The starting design is an antibody Fv modelled against glutaredoxin from Rhodospirillales, its loops resting on a helical patch and the neighbouring strands. The structures and binding effects described here are all computed predictions, not measurements.

Target: MKVEIYTKETCMFCHKAKAWFAEHNIPYEEKDVGTTAAFSAMQERVPGAKTVPQILIDGHVIGGWDNLSAYAEPILKKLRTAYPA

Starting design: VH: QVQLVESGGGLVQPGGSLRLSCAASGLELFKYYMNWVRQAPGKGLEWVSVIGRSDYTLYADSVKGRFTISRHNSKNTLYLEMNSLRPEDTAVYYCARNPQYKEPDESVWGQGTTVTVSS VL: DIQLTQSPSSLSASVGDRVTITCQASQDFFDVLNWYQQKPGKAPKLLIYDVDRLQTGVPSRFSASGSGTDFTFTISSLQPEDIATYYCQHDMPIFDQPATFGGGTKVEIK

Modelled complex:
Amino acid sequence: MKVEIYTKETCMFCHKAKAWFAEHNIPYEEKDVGTTAAFSAMQERVPGAKTVPQILIDGHVIGGWDNLSAYAEPILKKLRTAYPA
Amino acid sequence: QVQLVESGGGLVQPGGSLRLSCAASGLELFKYYMNWVRQAPGKGLEWVSVIGRSDYTLYADSVKGRFTISRHNSKNTLYLEMNSLRPEDTAVYYCARNPQYKEPDESVWGQGTTVTVSS
Amino acid sequence: DIQLTQSPSSLSASVGDRVTITCQASQDFFDVLNWYQQKPGKAPKLLIYDVDRLQTGVPSRFSASGSGTDFTFTISSLQPEDIATYYCQHDMPIFDQPATFGGGTKVEIK
Repeated sequence: MKVEIYTKETCMFCHKAKAWFAEHNIPYEEKDVGTTAAFSAMQERVPGAKTVPQILIDGHVIGGWDNLSAYAEPILKKLRTAYPA
Repeated sequence: QVQLVESGGGLVQPGGSLRLSCAASGLELFKYYMNWVRQAPGKGLEWVSVIGRSDYTLYADSVKGRFTISRHNSKNTLYLEMNSLRPEDTAVYYCARNPQYKEPDESVWGQGTTVTVSS
Repeated sequence: DIQLTQSPSSLSASVGDRVTITCQASQDFFDVLNWYQQKPGKAPKLLIYDVDRLQTGVPSRFSASGSGTDFTFTISSLQPEDIATYYCQHDMPIFDQPATFGGGTKVEIK
């Protein structure tokens, strides 16, 4: 089960998302969108995305911090099948 | 007590427009993911759209580009703006709050408002 | 998108019977699956959320379980007031797996 997070340096909600995964010992791949090319690459995977973070789990777009935090319990339950506490 | 009340349904011709309202009492809409769900006569439930706690919105493919979900926080009202209406949009339209994983309260549905699209 | 296939589409059973309804997802997803009861002319009522959590005030004869693509809803002892249509629902709003309902299961008393 692969977690990917699109981020940029000055992003409070990106920090919250990364902290949440780190606190739960879930590994993630961070993808910086600080360049136009990197931002465009994110938008090909997440059509219509205007903001970061964008979180993907096994290629499925979870969305940003609001979606992660709203559905944290079922997301963590699923992640625990691959990453036991 | 939590209540959702839909209004704005009616009879409209194909190609017409209609705006549904969902007035909330006992809850603040901006705190929740809010949905529109419809049910055609004699048919099952069909999810239409959701709006999250931010600008996050999603639509069913059958309504993309024609329907717009929105809310007005100070009026505590959810809206569904429907354009280019088709006969297959004929249904009872419900607004509903997503279940909460925390206590106390889970799902809340309105009573529905009926939209009929016919010549 | 996720498609939910409910089985059976309808059933008849006697009062006191055990009733089982299945919901099969077209692909694996984040197990945010709910079960609703709908009586004619009424809005749906949530019975079970997040796969197996019983909503407050719902009788204990209702239960559910499942994971991955296969989910089951059970009425342990059917009562006359349980005549209704039952729906499963995927309720996680992600871009390629938006919320969706199963086709419904109509439950009647013999």

Binder residues carry H: or L: for the heavy or light chain, and target residues have no prefix. Numbering is sequential along each chain.

The target's Y71 sits amid the loops, flanked by H:Y33 and H:Y101 and hydrogen-bonded to H:N98. To one side, CDR-H2 makes hydrogen bonds with D66 and S69. To the other, L:F30, L:I94 and L:F95 cover a hydrophobic surface that includes V61, I62 and I75.

## Variant 1

How is binding affected by H:R53K together with L:F30L?

Prediction: Negatively, so the starting design remains the template, the best so far on which each variant is built.

In CDR-H2, arginine hydrogen-bonds to S69 and the D66 backbone, whereas lysine only grazes them. In CDR-L1, leucine keeps phenylalanine's contacts with I75 and K78 but misses I57 and I62. Either loss could be responsible.

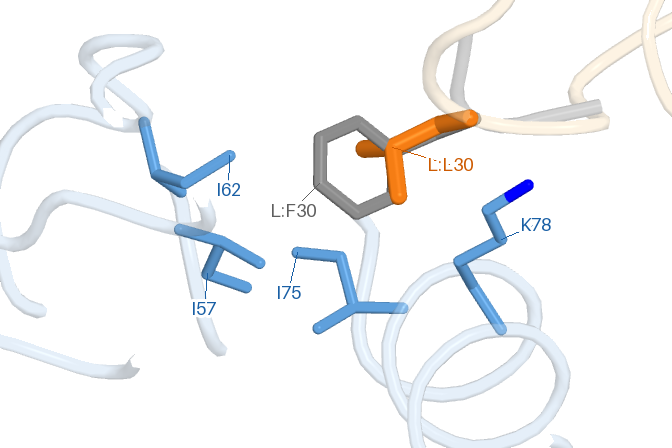
L:F30L near I57, I62, I75 and K78, with the old side chain gray, the new one orange and target residues blue. Each close-up shows one of several predicted models, with close polar atoms joined by dashes; the text follows the consensus of the predictions, so the two can differ.

## Variant 2

Would H:N98L compromise the binder's hold on the target?

Prediction: Yes, it likely would.

This CDR-H3 asparagine hydrogen-bonds to Y71. Leucine is similar in size but has no polar group, and it finds no lasting contact. The missing bond plausibly explains the decline, and asparagine stays.

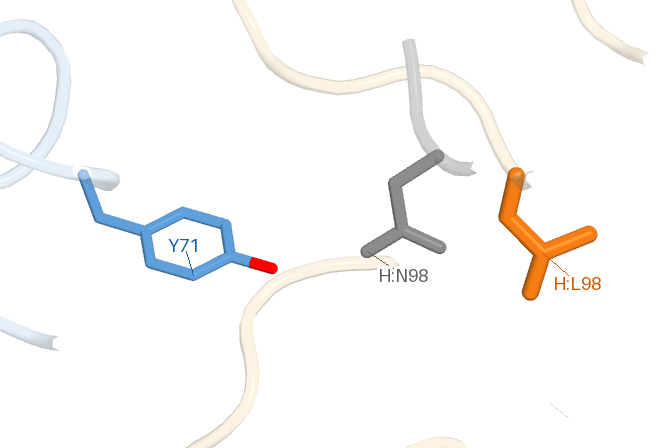
H:N98L beside the target's Y71.

## Variant 3

Are H:K102S and L:P93V together likely to strengthen binding?

Prediction: Yes, likely, and this variant becomes the template.

In CDR-H3, a lysine with no stable partner gives way to a serine that hydrogen-bonds to the E73 backbone. In CDR-L3, valine loosens proline's packing against Y71, while nearby L:D91 gains a hydrogen bond to that tyrosine. The new bonds may outweigh the lost packing, but neither mutation can take the credit alone.

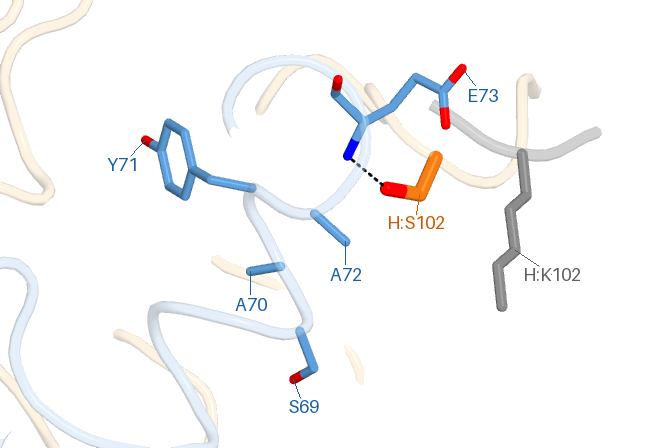
H:K102S near target residues S69 to E73, with the old binder laid onto the new pose.

## Variant 4

Which better describes the variant with H:Y101I and L:F95N: a stronger binder than the template, or a weaker one?

Prediction: A much weaker one, so neither mutation is kept.

Isoleucine in CDR-H3 still meets P74 but trades Y71 for E73. In CDR-L3, phenylalanine spans H60, V61 and I62, whereas asparagine reaches only V61. Removing both aromatic rings probably leaves these surfaces poorly covered.

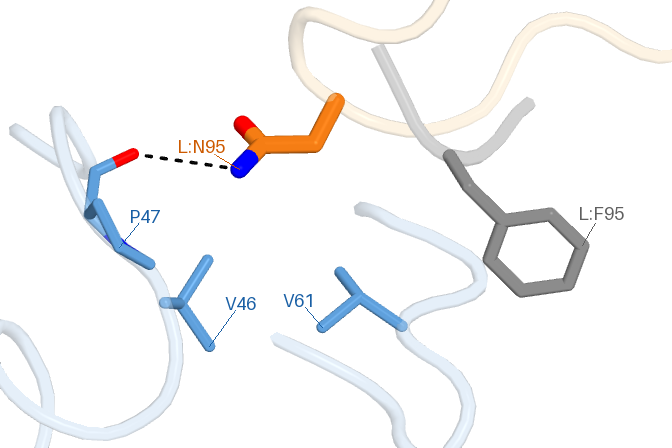
L:F95N near V46, P47 and V61, with the old binder laid onto the new pose.

## Variant 5

Does H:Y33W improve complementarity at the interface?

Prediction: Yes, modelled binding improves greatly, and H:W33 joins the template.

This CDR-H1 tyrosine hydrogen-bonds to N67 and lies against A70 and Y71. Tryptophan spreads across D66, N67, A70 and Y71 and hydrogen-bonds to D66. H:R53 also gains backbone hydrogen bonding with D66, although H:S54 loses a bond there. The indole appears to suit this partly polar patch by combining a broad face with a hydrogen-bond donor.

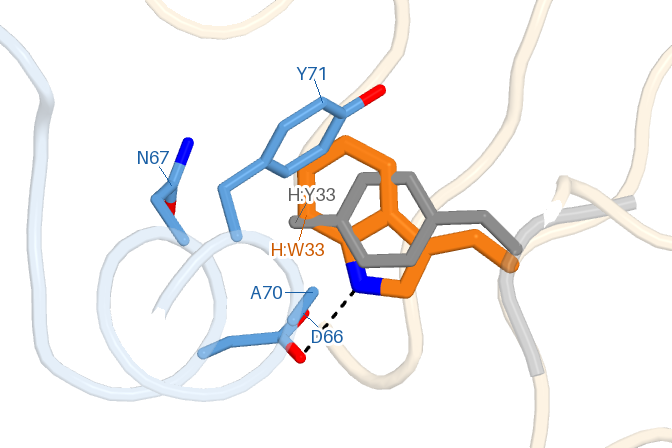
H:Y33W with the target's D66, N67, A70 and Y71.

## Variant 6

Would swapping the template for a variant with H:E103R and L:Q97I improve our hit?

Prediction: No, it would be a major setback, and the template stands.

Neither position, in CDR-H3 and CDR-L3 respectively, holds a contact with the target before or after. Packing elsewhere even grows around I75 and K78, so the contacts do not explain the drop.

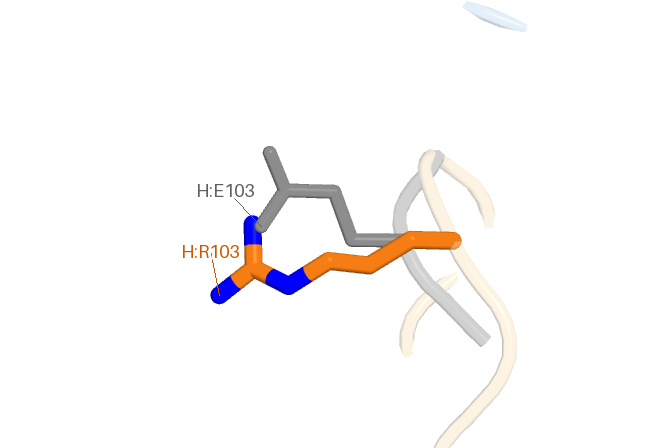
H:E103R, with no target residue close enough to draw.

## Variant 7

How is binding affected when L:Q97I is paired with H:G52S?

Prediction: It isn't, really, and neither mutation is carried forward.

The CDR-H2 glycine only brushes D66. Serine hydrogen-bonds to it, as does neighbouring H:S54, while L:I97 stays unengaged. An extra hydrogen bond need not help, perhaps because polar groups must give up water to form it.

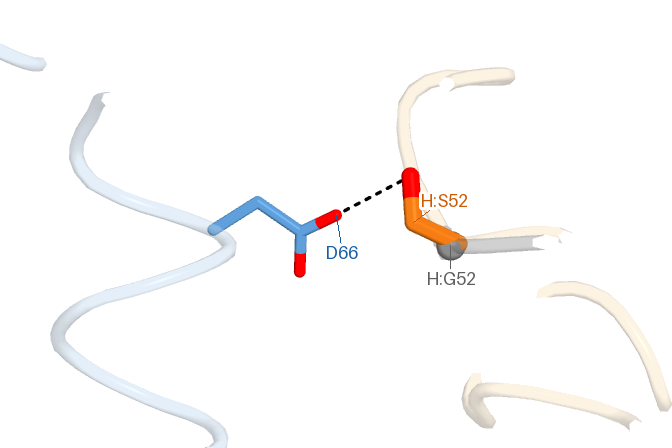
H:G52S beside the target's D66.

## Variant 8

Would L:V93I with L:I94S loosen the binder's grip?

Prediction: Yes, probably severely, so both are set aside.

In CDR-L3, L:I94 nestles against I62, N67 and Y71, while serine merely skims H60, V61 and I62. The larger L:I93 reaches Y71, P74 and K78, but the binder shifts and H:W33 loses D66 and A70. The lost hydrophobic anchor, the added bulk or both may unseat it.

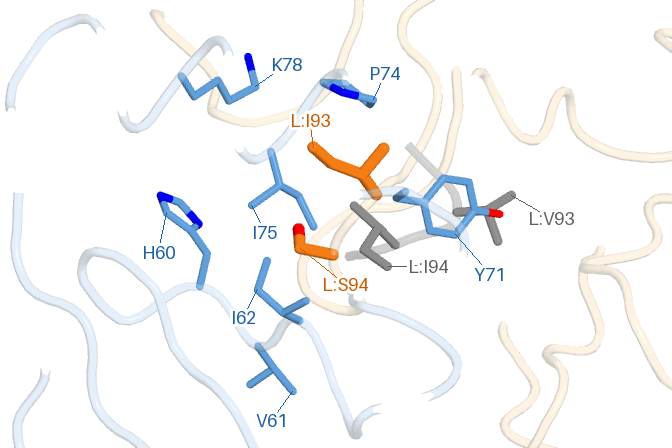
L:I94S and L:V93I among target residues including I62, Y71, P74 and K78.

## Variant 9

Is H:Y101K likely to strengthen binding?

Prediction: No, it probably weakens it sharply.

Tyrosine rests against the rings of Y71 and P74, whereas lysine makes only glancing contact with A70 and E73. The salt bridge from L:D50 to K77 also disappears. A flexible, charged chain seems a poor substitute for a flat ring here, so tyrosine stays.

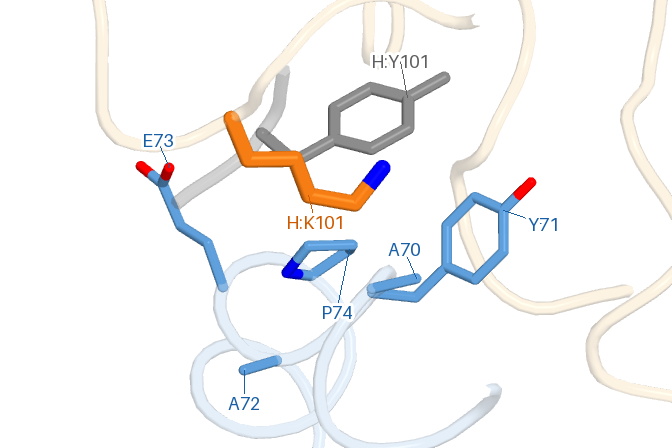
H:Y101K near target residues A70 to P74.

## Variant 10

Is the L:D52T variant a stronger binder than the template, or a weaker one?

Prediction: Neither; it is expected to bind equivalently and is not adopted.

Neither residue at this CDR-L2 position engages the target steadily. Next door, L:R53 loses its salt bridge with E73, while L:I94 picks up I75. These changes may be minor or may cancel.

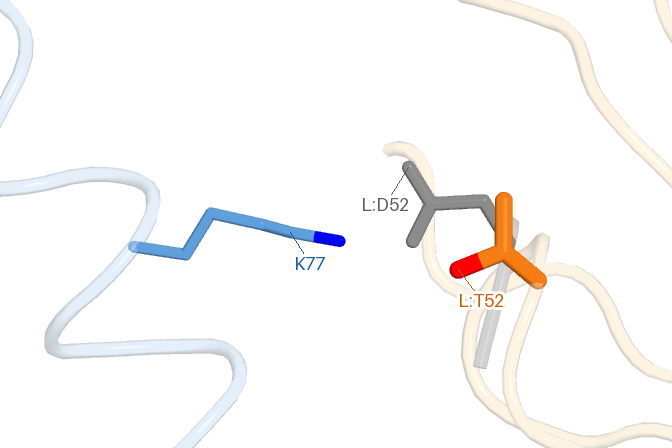
L:D52T near the target's K77.

## Variant 11

Do H:S102D and L:F30L improve the fit to the target?

Prediction: No, computed binding is about unchanged, and the template stays.

Aspartate gives up serine's hydrogen bond to the E73 backbone, and H:N98 loses its bond to Y71. Leucine preserves packing with P74 and I75 and adds K78. Gains may offset losses, though the pairing hides each mutation's own effect.

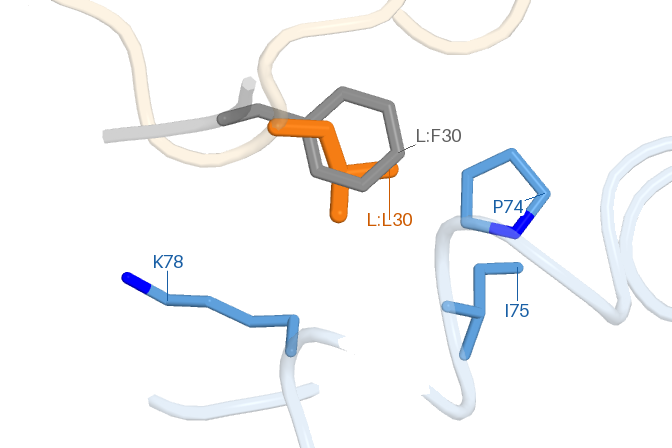
L:F30L with the target's P74, I75 and K78.

## Variant 12

Would replacing the template with the H:L58H variant improve our hit?

Prediction: No, it is a lateral change, and leucine is retained.

This CDR-H2 position has no persistent target contact with either side chain, which probably explains its tolerance. Elsewhere, L:I94 gains contact with I75 to no evident benefit.

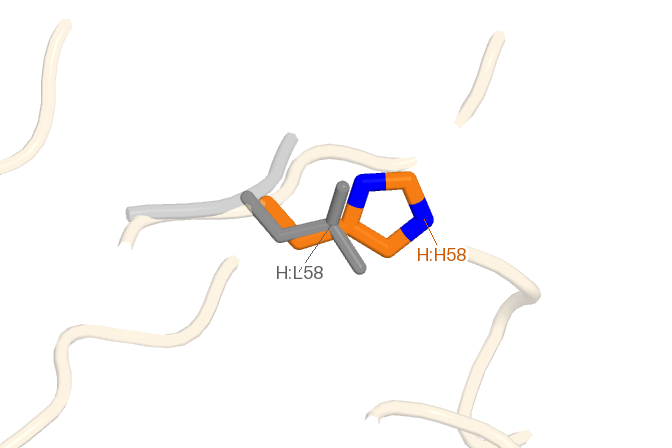
H:L58H, with no target residue near enough to show.

## Variant 13

How does H:W33T affect binding?

Prediction: Very negatively, so tryptophan stays.

Threonine keeps none of the indole's steady contacts with D66, N67, A70 and Y71. The binder shifts, separating L:F30 from P74 and breaking the salt bridge between L:D50 and K77. Threonine can donate a hydrogen bond but is presumably too short to span this patch.

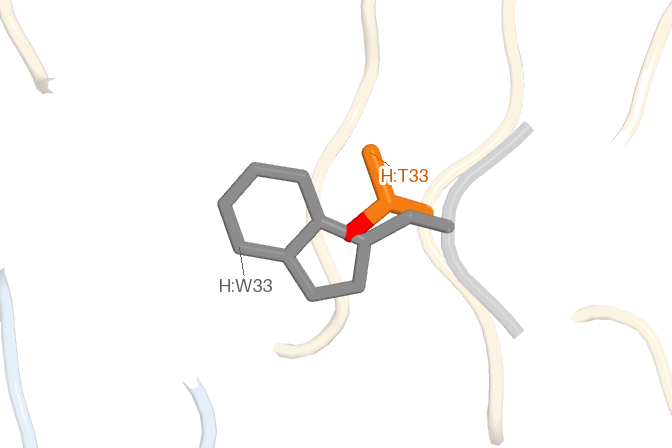
H:W33T, with the old binder laid onto the new pose and no target residue close enough to draw.

## Variant 14

Would H:Y101V with L:D91W compromise the hold on the target?

Prediction: Yes, likely by a wide margin, and both are dropped.

In the template, H:Y101 lies against Y71 and P74, and L:D91 in CDR-L3 hydrogen-bonds to Y71. The variant cannot be placed reliably on the target, so its contacts are unknown. Shrinking one neighbour of Y71 while enlarging another may spoil the fit around it.

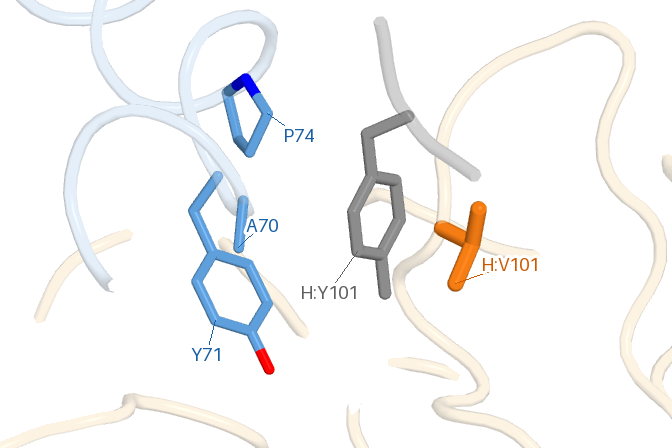
H:Y101V with the target's A70, Y71 and P74.

## Variant 15

Is L:Q97I alone likely to strengthen binding?

Prediction: No, it is probably neutral, and glutamine remains.

Neither side chain settles against the target, although L:V93 gains packing with Y71 and L:I94 with I75. This result points to H:E103R as the source of the setback in variant 6.

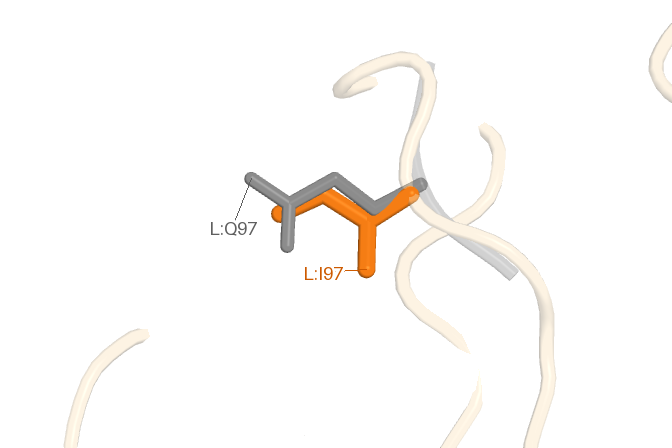
L:Q97I, with no target residue close enough to draw.

## Variant 16

Which better describes the L:F95H variant: stronger than the template, or weaker?

Prediction: A weaker binder, so phenylalanine is kept.

Phenylalanine presses against H60 and I62. Histidine instead meets V61 and G63, and its backbone hydrogen-bonds to that of V61, but adjacent L:I94 loses I62 and N67. The more polar ring seems to cost packing that the new bond cannot repay.

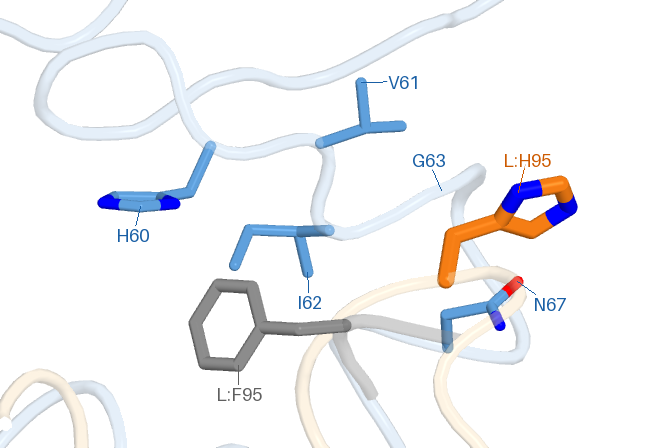
L:F95H near the target's H60, V61, I62, G63 and N67.

## Variant 17

Does H:E103R alone improve complementarity with the target?

Prediction: No, modelled binding worsens greatly, and glutamate stays.

Neither residue makes a lasting target contact, so direct contacts offer no explanation. Elsewhere, L:D50 loses its salt bridge with K77. Reversing the charge might disturb CDR-H3 or the local electrostatics, which would also fit variant 6.

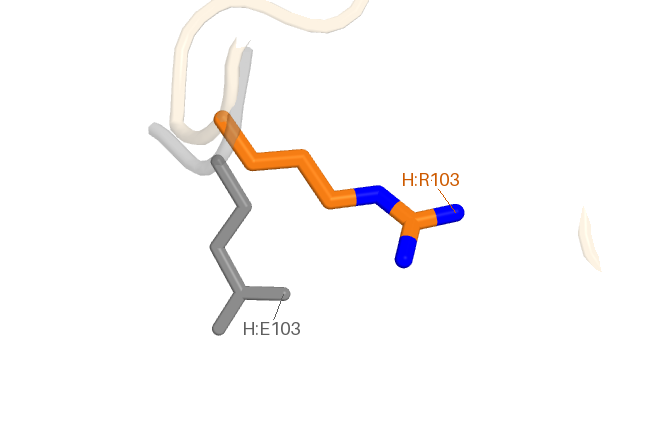
H:E103R, with no target residue near enough to show.

## What the predictions favor

The best design is variant 5, which carries H:Y33W, H:K102S and L:P93V. It is predicted to bind far better than the start, with a confidently modelled interface.

Final design: VH: QVQLVESGGGLVQPGGSLRLSCAASGLELFKYWMNWVRQAPGKGLEWVSVIGRSDYTLYADSVKGRFTISRHNSKNTLYLEMNSLRPEDTAVYYCARNPQYSEPDESVWGQGTTVTVSS VL: DIQLTQSPSSLSASVGDRVTITCQASQDFFDVLNWYQQKPGKAPKLLIYDVDRLQTGVPSRFSASGSGTDFTFTISSLQPEDIATYYCQHDMVIFDQPATFGGGTKVEIK

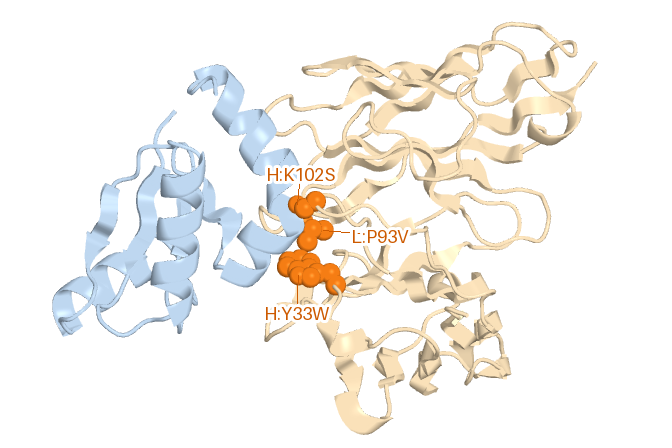
The final complex, with the target pale blue, the binder pale orange and side chains that differ from the start as orange spheres.

The predictions favor aromatic coverage of the target's helical patch. The clearest preferences are tryptophan at H:33, spanning D66, N67, A70 and Y71, and tyrosine at H:101, against Y71 and P74. They also favor a polar partner for Y71 at H:98 and a nonpolar ring at L:95, over H60 and I62.

Paired mutations give less certain support for arginine at H:53, beside D66 and S69, hydrophobic isoleucine at L:94, and aspartate at L:91. Serine at H:102 and valine at L:93 are favored as a pair.

The changes to avoid are small or flexible replacements for the central aromatics, polar side chains at L:94 and L:95, and arginine in place of H:E103, even though it has no steady target contact. Extra hydrogen bonds alone do not ensure better predicted binding, so preserve the packing around Y71 and I62 first.